Scientist: What is the target?

Colleague: An SGNH hydrolase-type esterase domain-containing protein from Fructilactobacillus fructivorans, possibly just one domain of it. The site is mostly loops, with a few helical residues.

Scientist: The target sequence is MKPINEDNIILLGDSLTRGFDGERDLVYNWPYYLGQFLPFKSITNAGQNAGTITGNCELDLTYQVDHHDFKNYELATIFYGTNDFAHRYETLEVVGRMLDQNIKQIKAENPSIMILGILPLNRFDGGSDNYNVEGLAHYTFGQLLDRLIKIYHQNNINVLNWRKVAPTLVDNSNYQTRLNDHRLHPNSSTYKMMAKIIAEFIQKNVNQKEP

Our starting point, a 64-residue minibinder, is FLERLDALEPKIHKVSPEVRRAVREVLAQGRPDWPALARQVLERNGTAGIFTDEDIALFSWYYD

The predicted pose of the binder on its target:
Amino acid sequence: MKPINEDNIILLGDSLTRGFDGERDLVYNWPYYLGQFLPFKSITNAGQNAGTITGNCELDLTYQVDHHDFKNYELATIFYGTNDFAHRYETLEVVGRMLDQNIKQIKAENPSIMILGILPLNRFDGGSDNYNVEGLAHYTFGQLLDRLIKIYHQNNINVLNWRKVAPTLVDNSNYQTRLNDHRLHPNSSTYKMMAKIIAEFIQKNVNQKEP
Amino acid sequence: FLERLDALEPKIHKVSPEVRRAVREVLAQGRPDWPALARQVLERNGTAGIFTDEDIALFSWYYD
Repeated sequence: MKPINEDNIILLGDSLTRGFDGERDLVYNWPYYLGQFLPFKSITNAGQNAGTITGNCELDLTYQVDHHDFKNYELATIFYGTNDFAHRYETLEVVGRMLDQNIKQIKAENPSIMILGILPLNRFDGGSDNYNVEGLAHYTFGQLLDRLIKIYHQNNINVLNWRKVAPTLVDNSNYQTRLNDHRLHPNSSTYKMMAKIIAEFIQKNVNQKEP
Repeated sequence: FLERLDALEPKIHKVSPEVRRAVREVLAQGRPDWPALARQVLERNGTAGIFTDEDIALFSWYYD
């Protein structure tokens, strides 16, 4: 088993990585709890509220990839997409292409880095699971998830799929108590549950890389 | 875009926590006419003059 206590990790993402709850940025978010569950040397939270895959400002994936030195990290997670769905007009083809480009740039900067994907969490705008709801560019949330999975798999990157591994984490029966804004953003206790699942996912992937 | 989003923060904190919560509840409804509903919340509380239509359109970004 590879010891992780010498690993520096970076967590790229949006409001769900920054730890926003719909009202404020929480101290007790999933990156915080991840550090309590796994003994990494350091954890860099690079989450930015409103961050997108396809945007070109400092909130967005491309800017973050351009402005971090990936030779400093042994592991990076990528956790974006919900804001592309909700706020942007780029097609799924553009979303996929830009995710792919950024993955390749990280690997070019550090060929030995482990990259893991995290799919968007379920969202509940209008009071029900948005899986079949169309976003602004007329693809559904489910179509977004499928495209992200395709891009990660094409790059030999494992991806955490909340709907597969934790289908009851946030669902139609519990979203009002688990999402602080009753539609998208977790409360602190839900962030802790997310962190445990993410920690298990990371540990599994680190163990699989051993010879 | 980023400049306008950053400028929105101090404006939002001029309204009470109750008004901010009411705006967030409008967003949670997921309705296509949410900007008009948000303006109605602000008007009922005497705070609509703080926000341009462009400011209100940014609420969905601000809360995500």

How much is measured?

Colleague: Nothing: the structures and every change in binding are computed predictions, unconfirmed by experiment.

Scientist: Take E25Q, Y63R and D64S in the binder. E25 grazes target H182, and Y63's backbone hydrogen-bonds to target R183. D64 hydrogen-bonds to the target's S15, A50 and H87 and forms salt bridges with its R123 and R183. Harmful or helpful?

Colleague: Very harmful, the prediction says, and no reliable pose emerges. Losing the acidic side chain between two arginines could matter, but these mutations can't be separated.

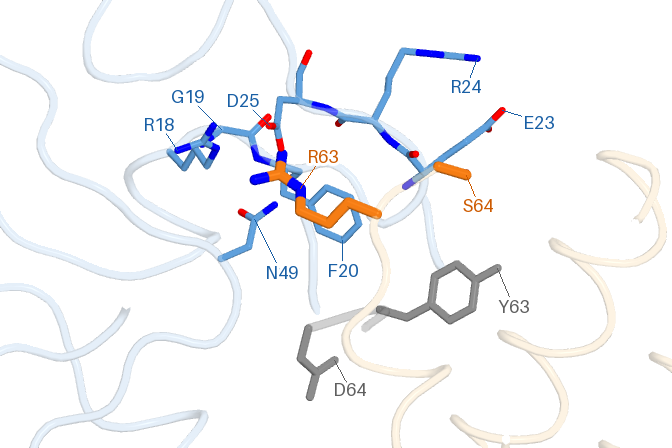
D64S and Y63R overlaid on the earlier pose near target F20, E23 and R24, with old side chains gray, new ones orange and target residues blue. Throughout, dashed lines are the polar contacts of just the one model drawn; the description keeps to bonds found in a majority of the models.

Scientist: Is Y62F likely to strengthen binding? The tyrosine only brushes target F20.

Colleague: No, it probably weakens it greatly, leaving the placement uncertain. Only a hydroxyl goes, and that faint contact doesn't explain the loss.

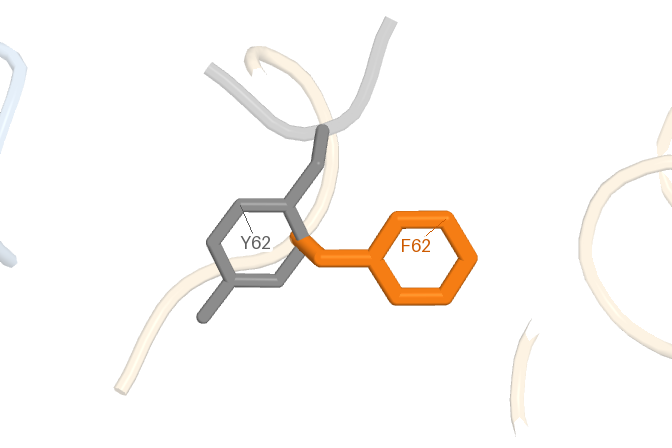
Y62F, with no target residue close enough to draw.

Scientist: I'm thinking about L27F in helix 2, where leucine just reaches target R183. Worth it?

Colleague: Probably not; binding is predicted to fall. Yet the ring rests against R183, binder R24 meets target D181, and D64's backbone bonds to target H185. Extra contacts needn't mean a better design.

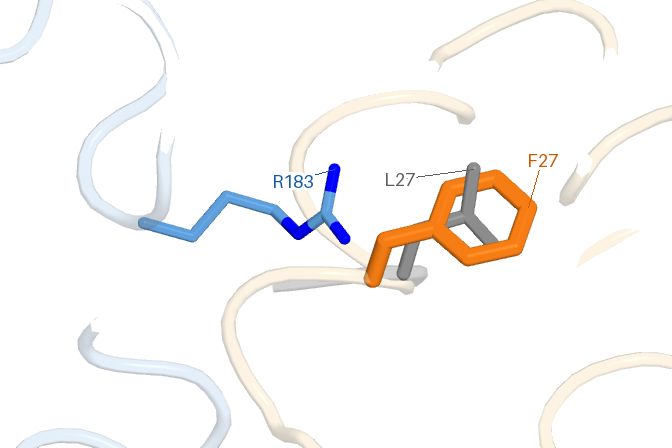
L27F beside target R183.

Scientist: Does Y63T hurt or help, given Y63's backbone bond to target R183?

Colleague: It hurts badly in the model, with no dependable pose. Threonine has the same backbone atoms, so perhaps the ring matters, or a beta-branched residue distorts the end of helix 4.

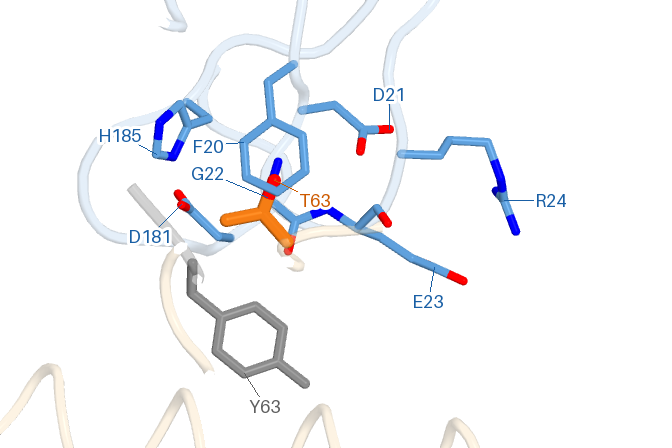
Y63T overlaid on the earlier pose near target F20, E23 and H185.

Scientist: Would L2Q, P10A and P32E strengthen binding? L2 lies against target E58 and L59; neither proline has a steady contact.

Colleague: No, they're predicted to weaken it. Q2 keeps only E58, though binder F1 picks up L59 and D64's backbone bonds to target H185. A10 and E32 make no lasting contact, but replacing prolines could alter the fold, so the cause is unclear.

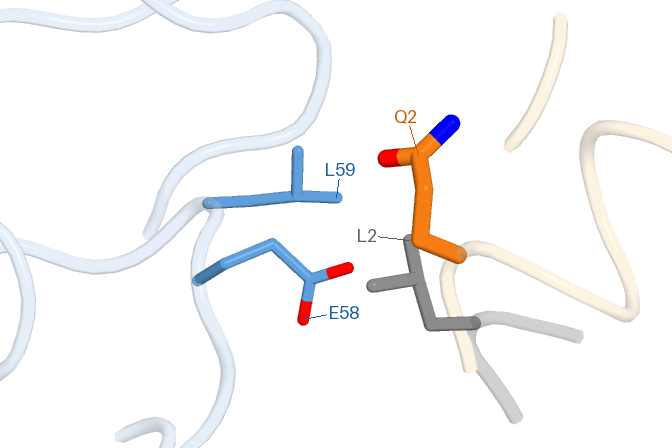
L2Q beside target E58 and L59.

Scientist: Are L27D, W61Y and Y62V worth making? W61 sits against the target's A50, T52 and H87, while L27 and Y62 skim its R183 and F20.

Colleague: Probably not; a steep drop is predicted, without a credible pose. Tyrosine may cover less of tryptophan's patch, but any of these could be responsible.

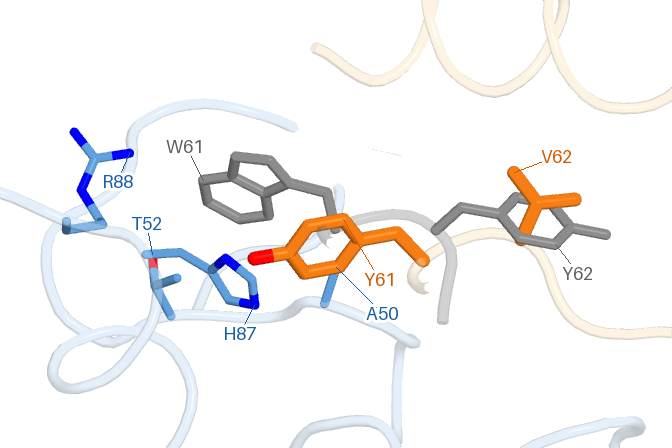
W61Y and Y62V overlaid on the earlier pose near target A50, T52 and H87.

Scientist: Are E25P, Y63W and D64N harmful or helpful? They replace the light touch on target H182, the residue bonded to target R183 and the salt-bridging aspartate.

Colleague: Severely harmful, as computed, and the pose is unresolved. Proline could disrupt helix 2, tryptophan adds bulk and asparagine removes a charge; each is a suspect.

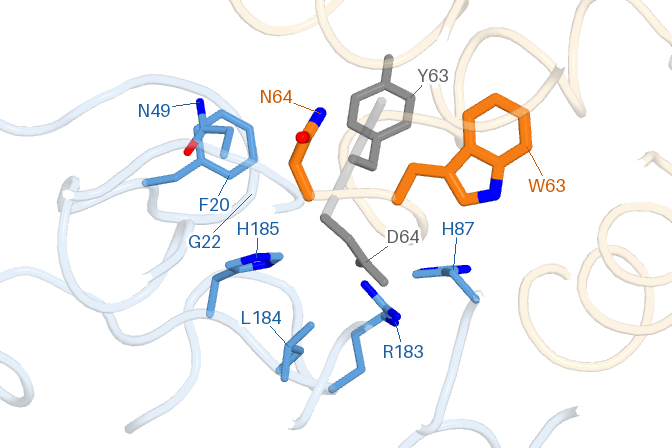
D64N and Y63W near target H87, R183 and H185.

Scientist: Is L27D alone likely to tighten binding? That leucine hardly meets target R183.

Colleague: No, binding probably weakens sharply, and the binder finds no clear position. Despite the nearby arginine, aspartate seems a poor substitute, perhaps because leucine supports the binder's own fold.

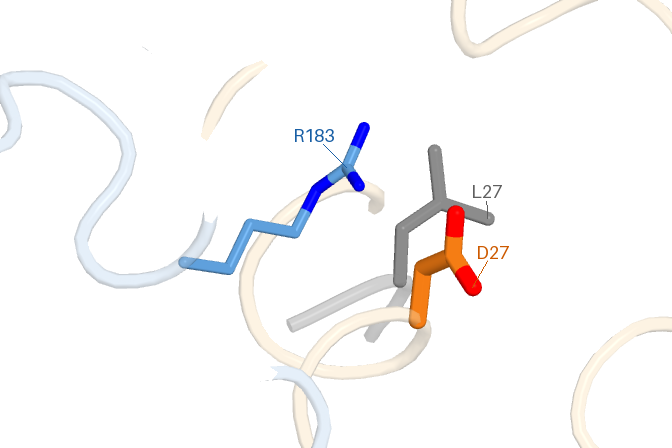
L27D overlaid on the earlier pose beside target R183.

Scientist: What about L27E, W61K and Y62L, replacing the slight contacts with target R183 and F20 and the ring on target A50, T52 and H87? Worth it?

Colleague: Probably not; predicted binding plunges, with no trustworthy pose. Lysine lacks tryptophan's flat surface, but positions 27 and 62 are sensitive on their own.

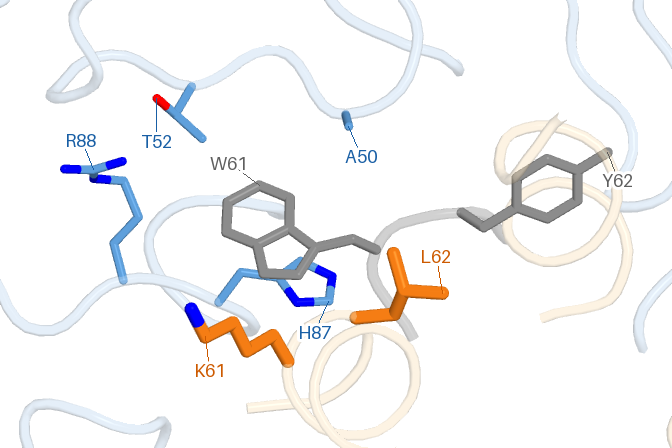
W61K and Y62L overlaid on the earlier pose near target T52, H87 and R88.

Scientist: Do S60A, Y63L and D64E harm or help? S60's backbone bonds to target H87 and Y63's to target R183, while D64 pairs with target R123 and R183.

Colleague: They do major harm in the prediction, which settles on no pose. Glutamate preserves the charge, so either its length or the accompanying mutations may be at fault.

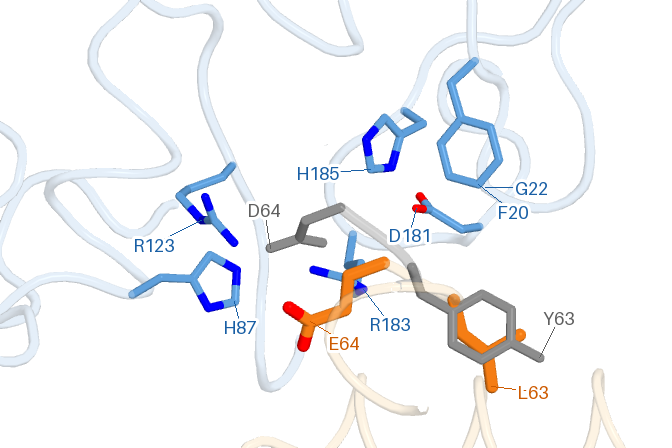
D64E and Y63L overlaid on the earlier pose near target H87, R123 and R183.

Scientist: Might R24H, A28H and W61Q strengthen binding? Binder R24 forms a salt bridge with target E23. A28 shares a backbone bond with target G126 and nestles against R183, and W61 covers target A50, T52 and H87.

Colleague: No, much weaker binding is expected, and no convincing pose remains. Lost charge, crowding at 28 and a missing ring are all plausible causes.

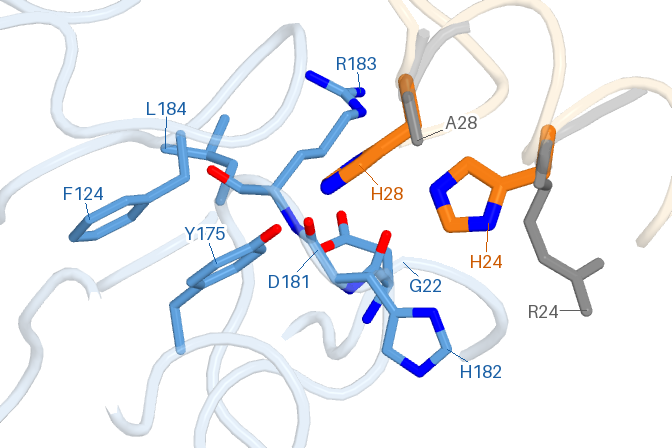
A28H and R24H overlaid on the earlier pose near target F124, H182 and R183.

Scientist: Is F1M worthwhile? That terminal phenylalanine has no steady target contact.

Colleague: Probably, yes. A gain is predicted, making this the best design so far. Methionine lightly touches target C57 and L59; its flexible chain may settle there more easily than a rigid ring.

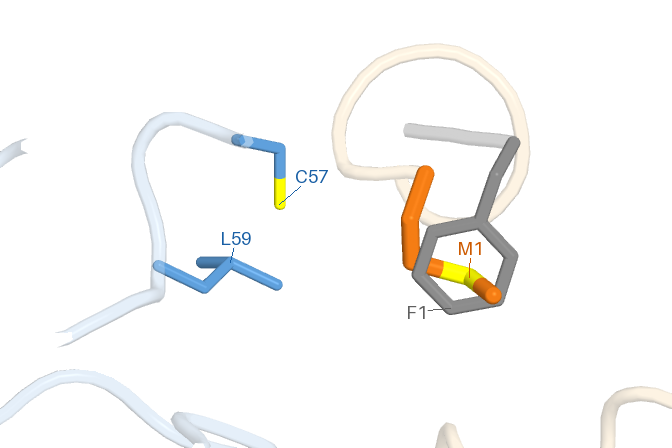
F1M beside target C57 and L59.

Scientist: With M1 kept, is L2K harmful or helpful? Leucine leans on target E58 and L59.

Colleague: Helpful, by prediction, so it stays. Lysine keeps both contacts. Its carbon chain may stand in for leucine while its charge suits E58, though no salt bridge appears.

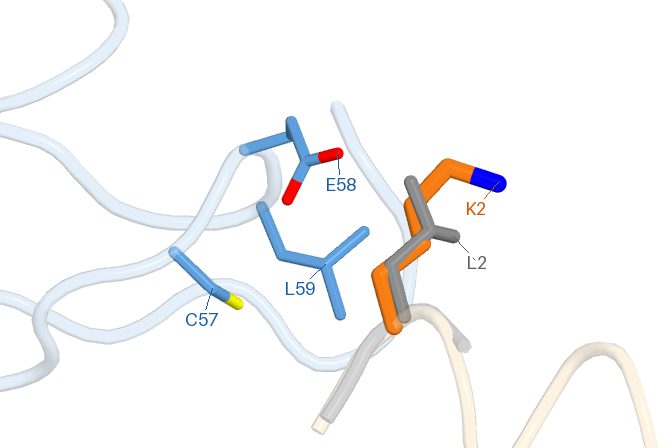
L2K beside target C57, E58 and L59.

Scientist: Is S60H likely to improve binding? Serine's backbone bonds to target H87.

Colleague: No, it probably weakens it greatly. Histidine presses against H87 and the hydrogen bond disappears, although D64 gains contact with target L184. The ring may be too bulky to let the backbone approach.

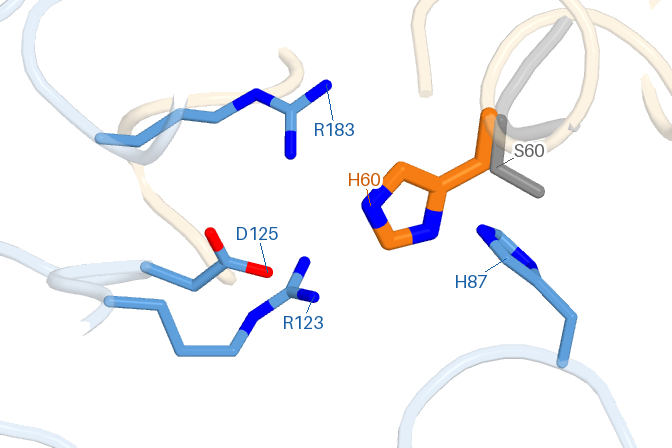
S60H near target H87, R123, D125 and R183.

Scientist: I'm considering H13R, A38V and S60G. H13 and A38 have no steady target contacts; S60 has that bond to target H87. Worth it?

Colleague: Probably, yes. Predicted binding rises, and all three carry forward. G60 keeps the bond, and V38 stays off the interface. R13 forms a salt bridge with target E23 and bonds to its backbone. Binder R20 also pairs with E23, though close to the target's positive R24. D64 gains target L184 but loses its bond to target A50. The arginines around E23 may explain the gain, but no mutation is isolated.

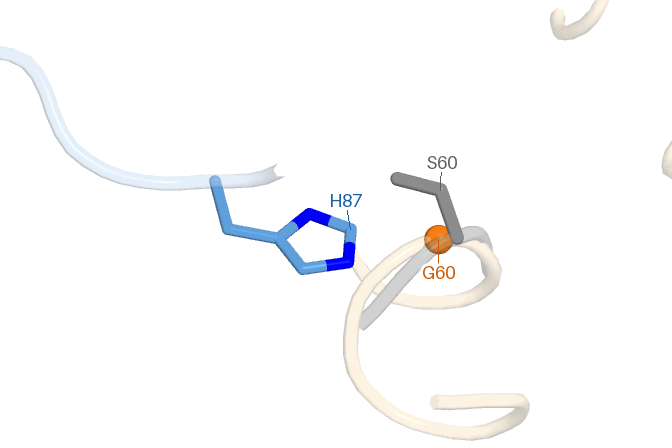
S60G beside target H87.

Scientist: Does L27A harm or help, given leucine's marginal contact with target R183?

Colleague: The model shows great harm and no secure pose. With aspartate and phenylalanine also faring worse, I infer that this position prefers a medium-sized hydrophobic side chain, perhaps for internal packing.

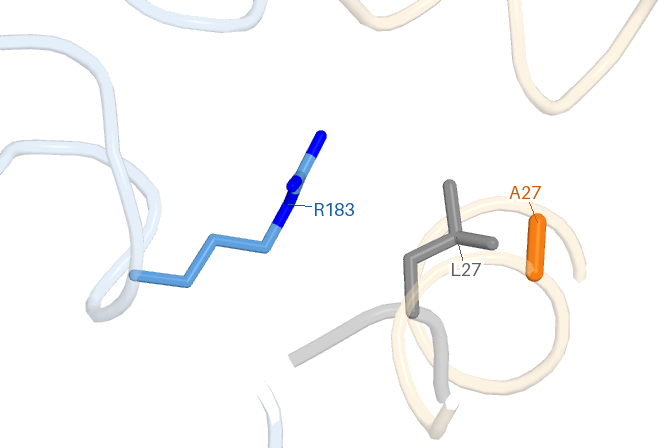
L27A overlaid on the earlier pose beside target R183.

Scientist: Would R20H strengthen binding? R20 pairs with target E23 but sits near target R24's like charge.

Colleague: No, it probably weakens it. H20 makes no steady contact, and E25 loses a hydrogen bond to target H182. D64 regains target A50 and trades packing on L184 for H185. The salt bridge seems to outweigh the repulsion.

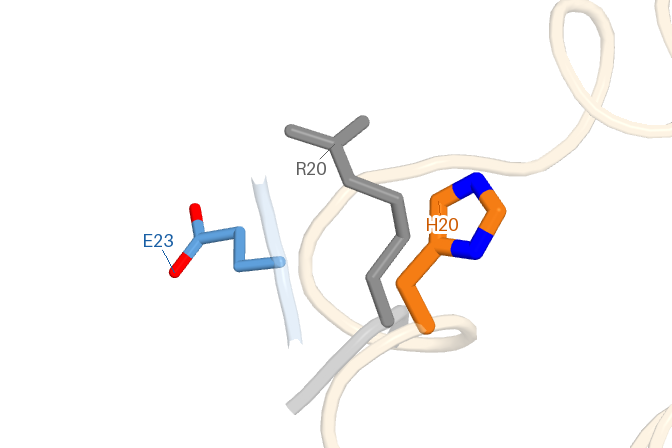
R20H beside target E23.

Scientist: Which design comes out best?

Colleague: The one carrying F1M, L2K, H13R, A38V and S60G. It is predicted to bind far better than the start, with a confidently modelled interface.

Its sequence is MKERLDALEPKIRKVSPEVRRAVREVLAQGRPDWPALVRQVLERNGTAGIFTDEDIALFGWYYD

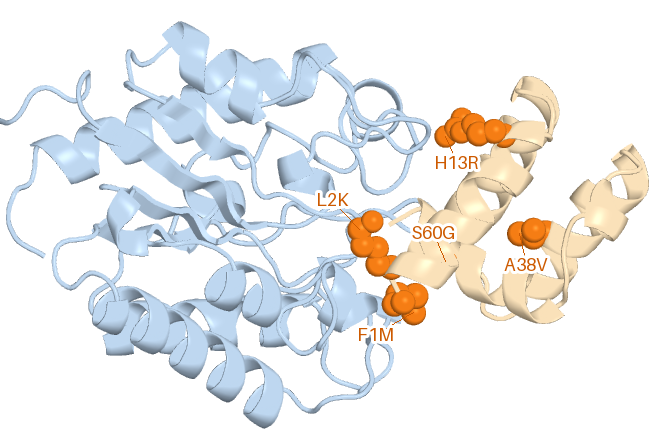
The whole final complex, with the target pale blue, the binder pale orange and side chains that differ from the start as orange spheres.

Scientist: So what does this target want from a binder?

Colleague: The predictions favor positive side chains facing its acidic residues: binder R13, R20 and R24 around target E23, and K2 against target E58 and L59, with flexible M1 alongside.

At the binder's other end, they favor D64 between target R123 and R183, and W61's broad ring on target A50, T52, H87 and R88, though neither is changed alone. Small residues appear to suit positions 60 and 28, whose backbones bond to target H87 and G126. E25 adds a hydrogen bond to target H182.

They also favor keeping leucine at 27 and tyrosines at 62 and 63, however modest their contacts look. The changes to avoid are bulk at 60, loss of the charge at 20, and shrinking, enlarging or acidifying position 27.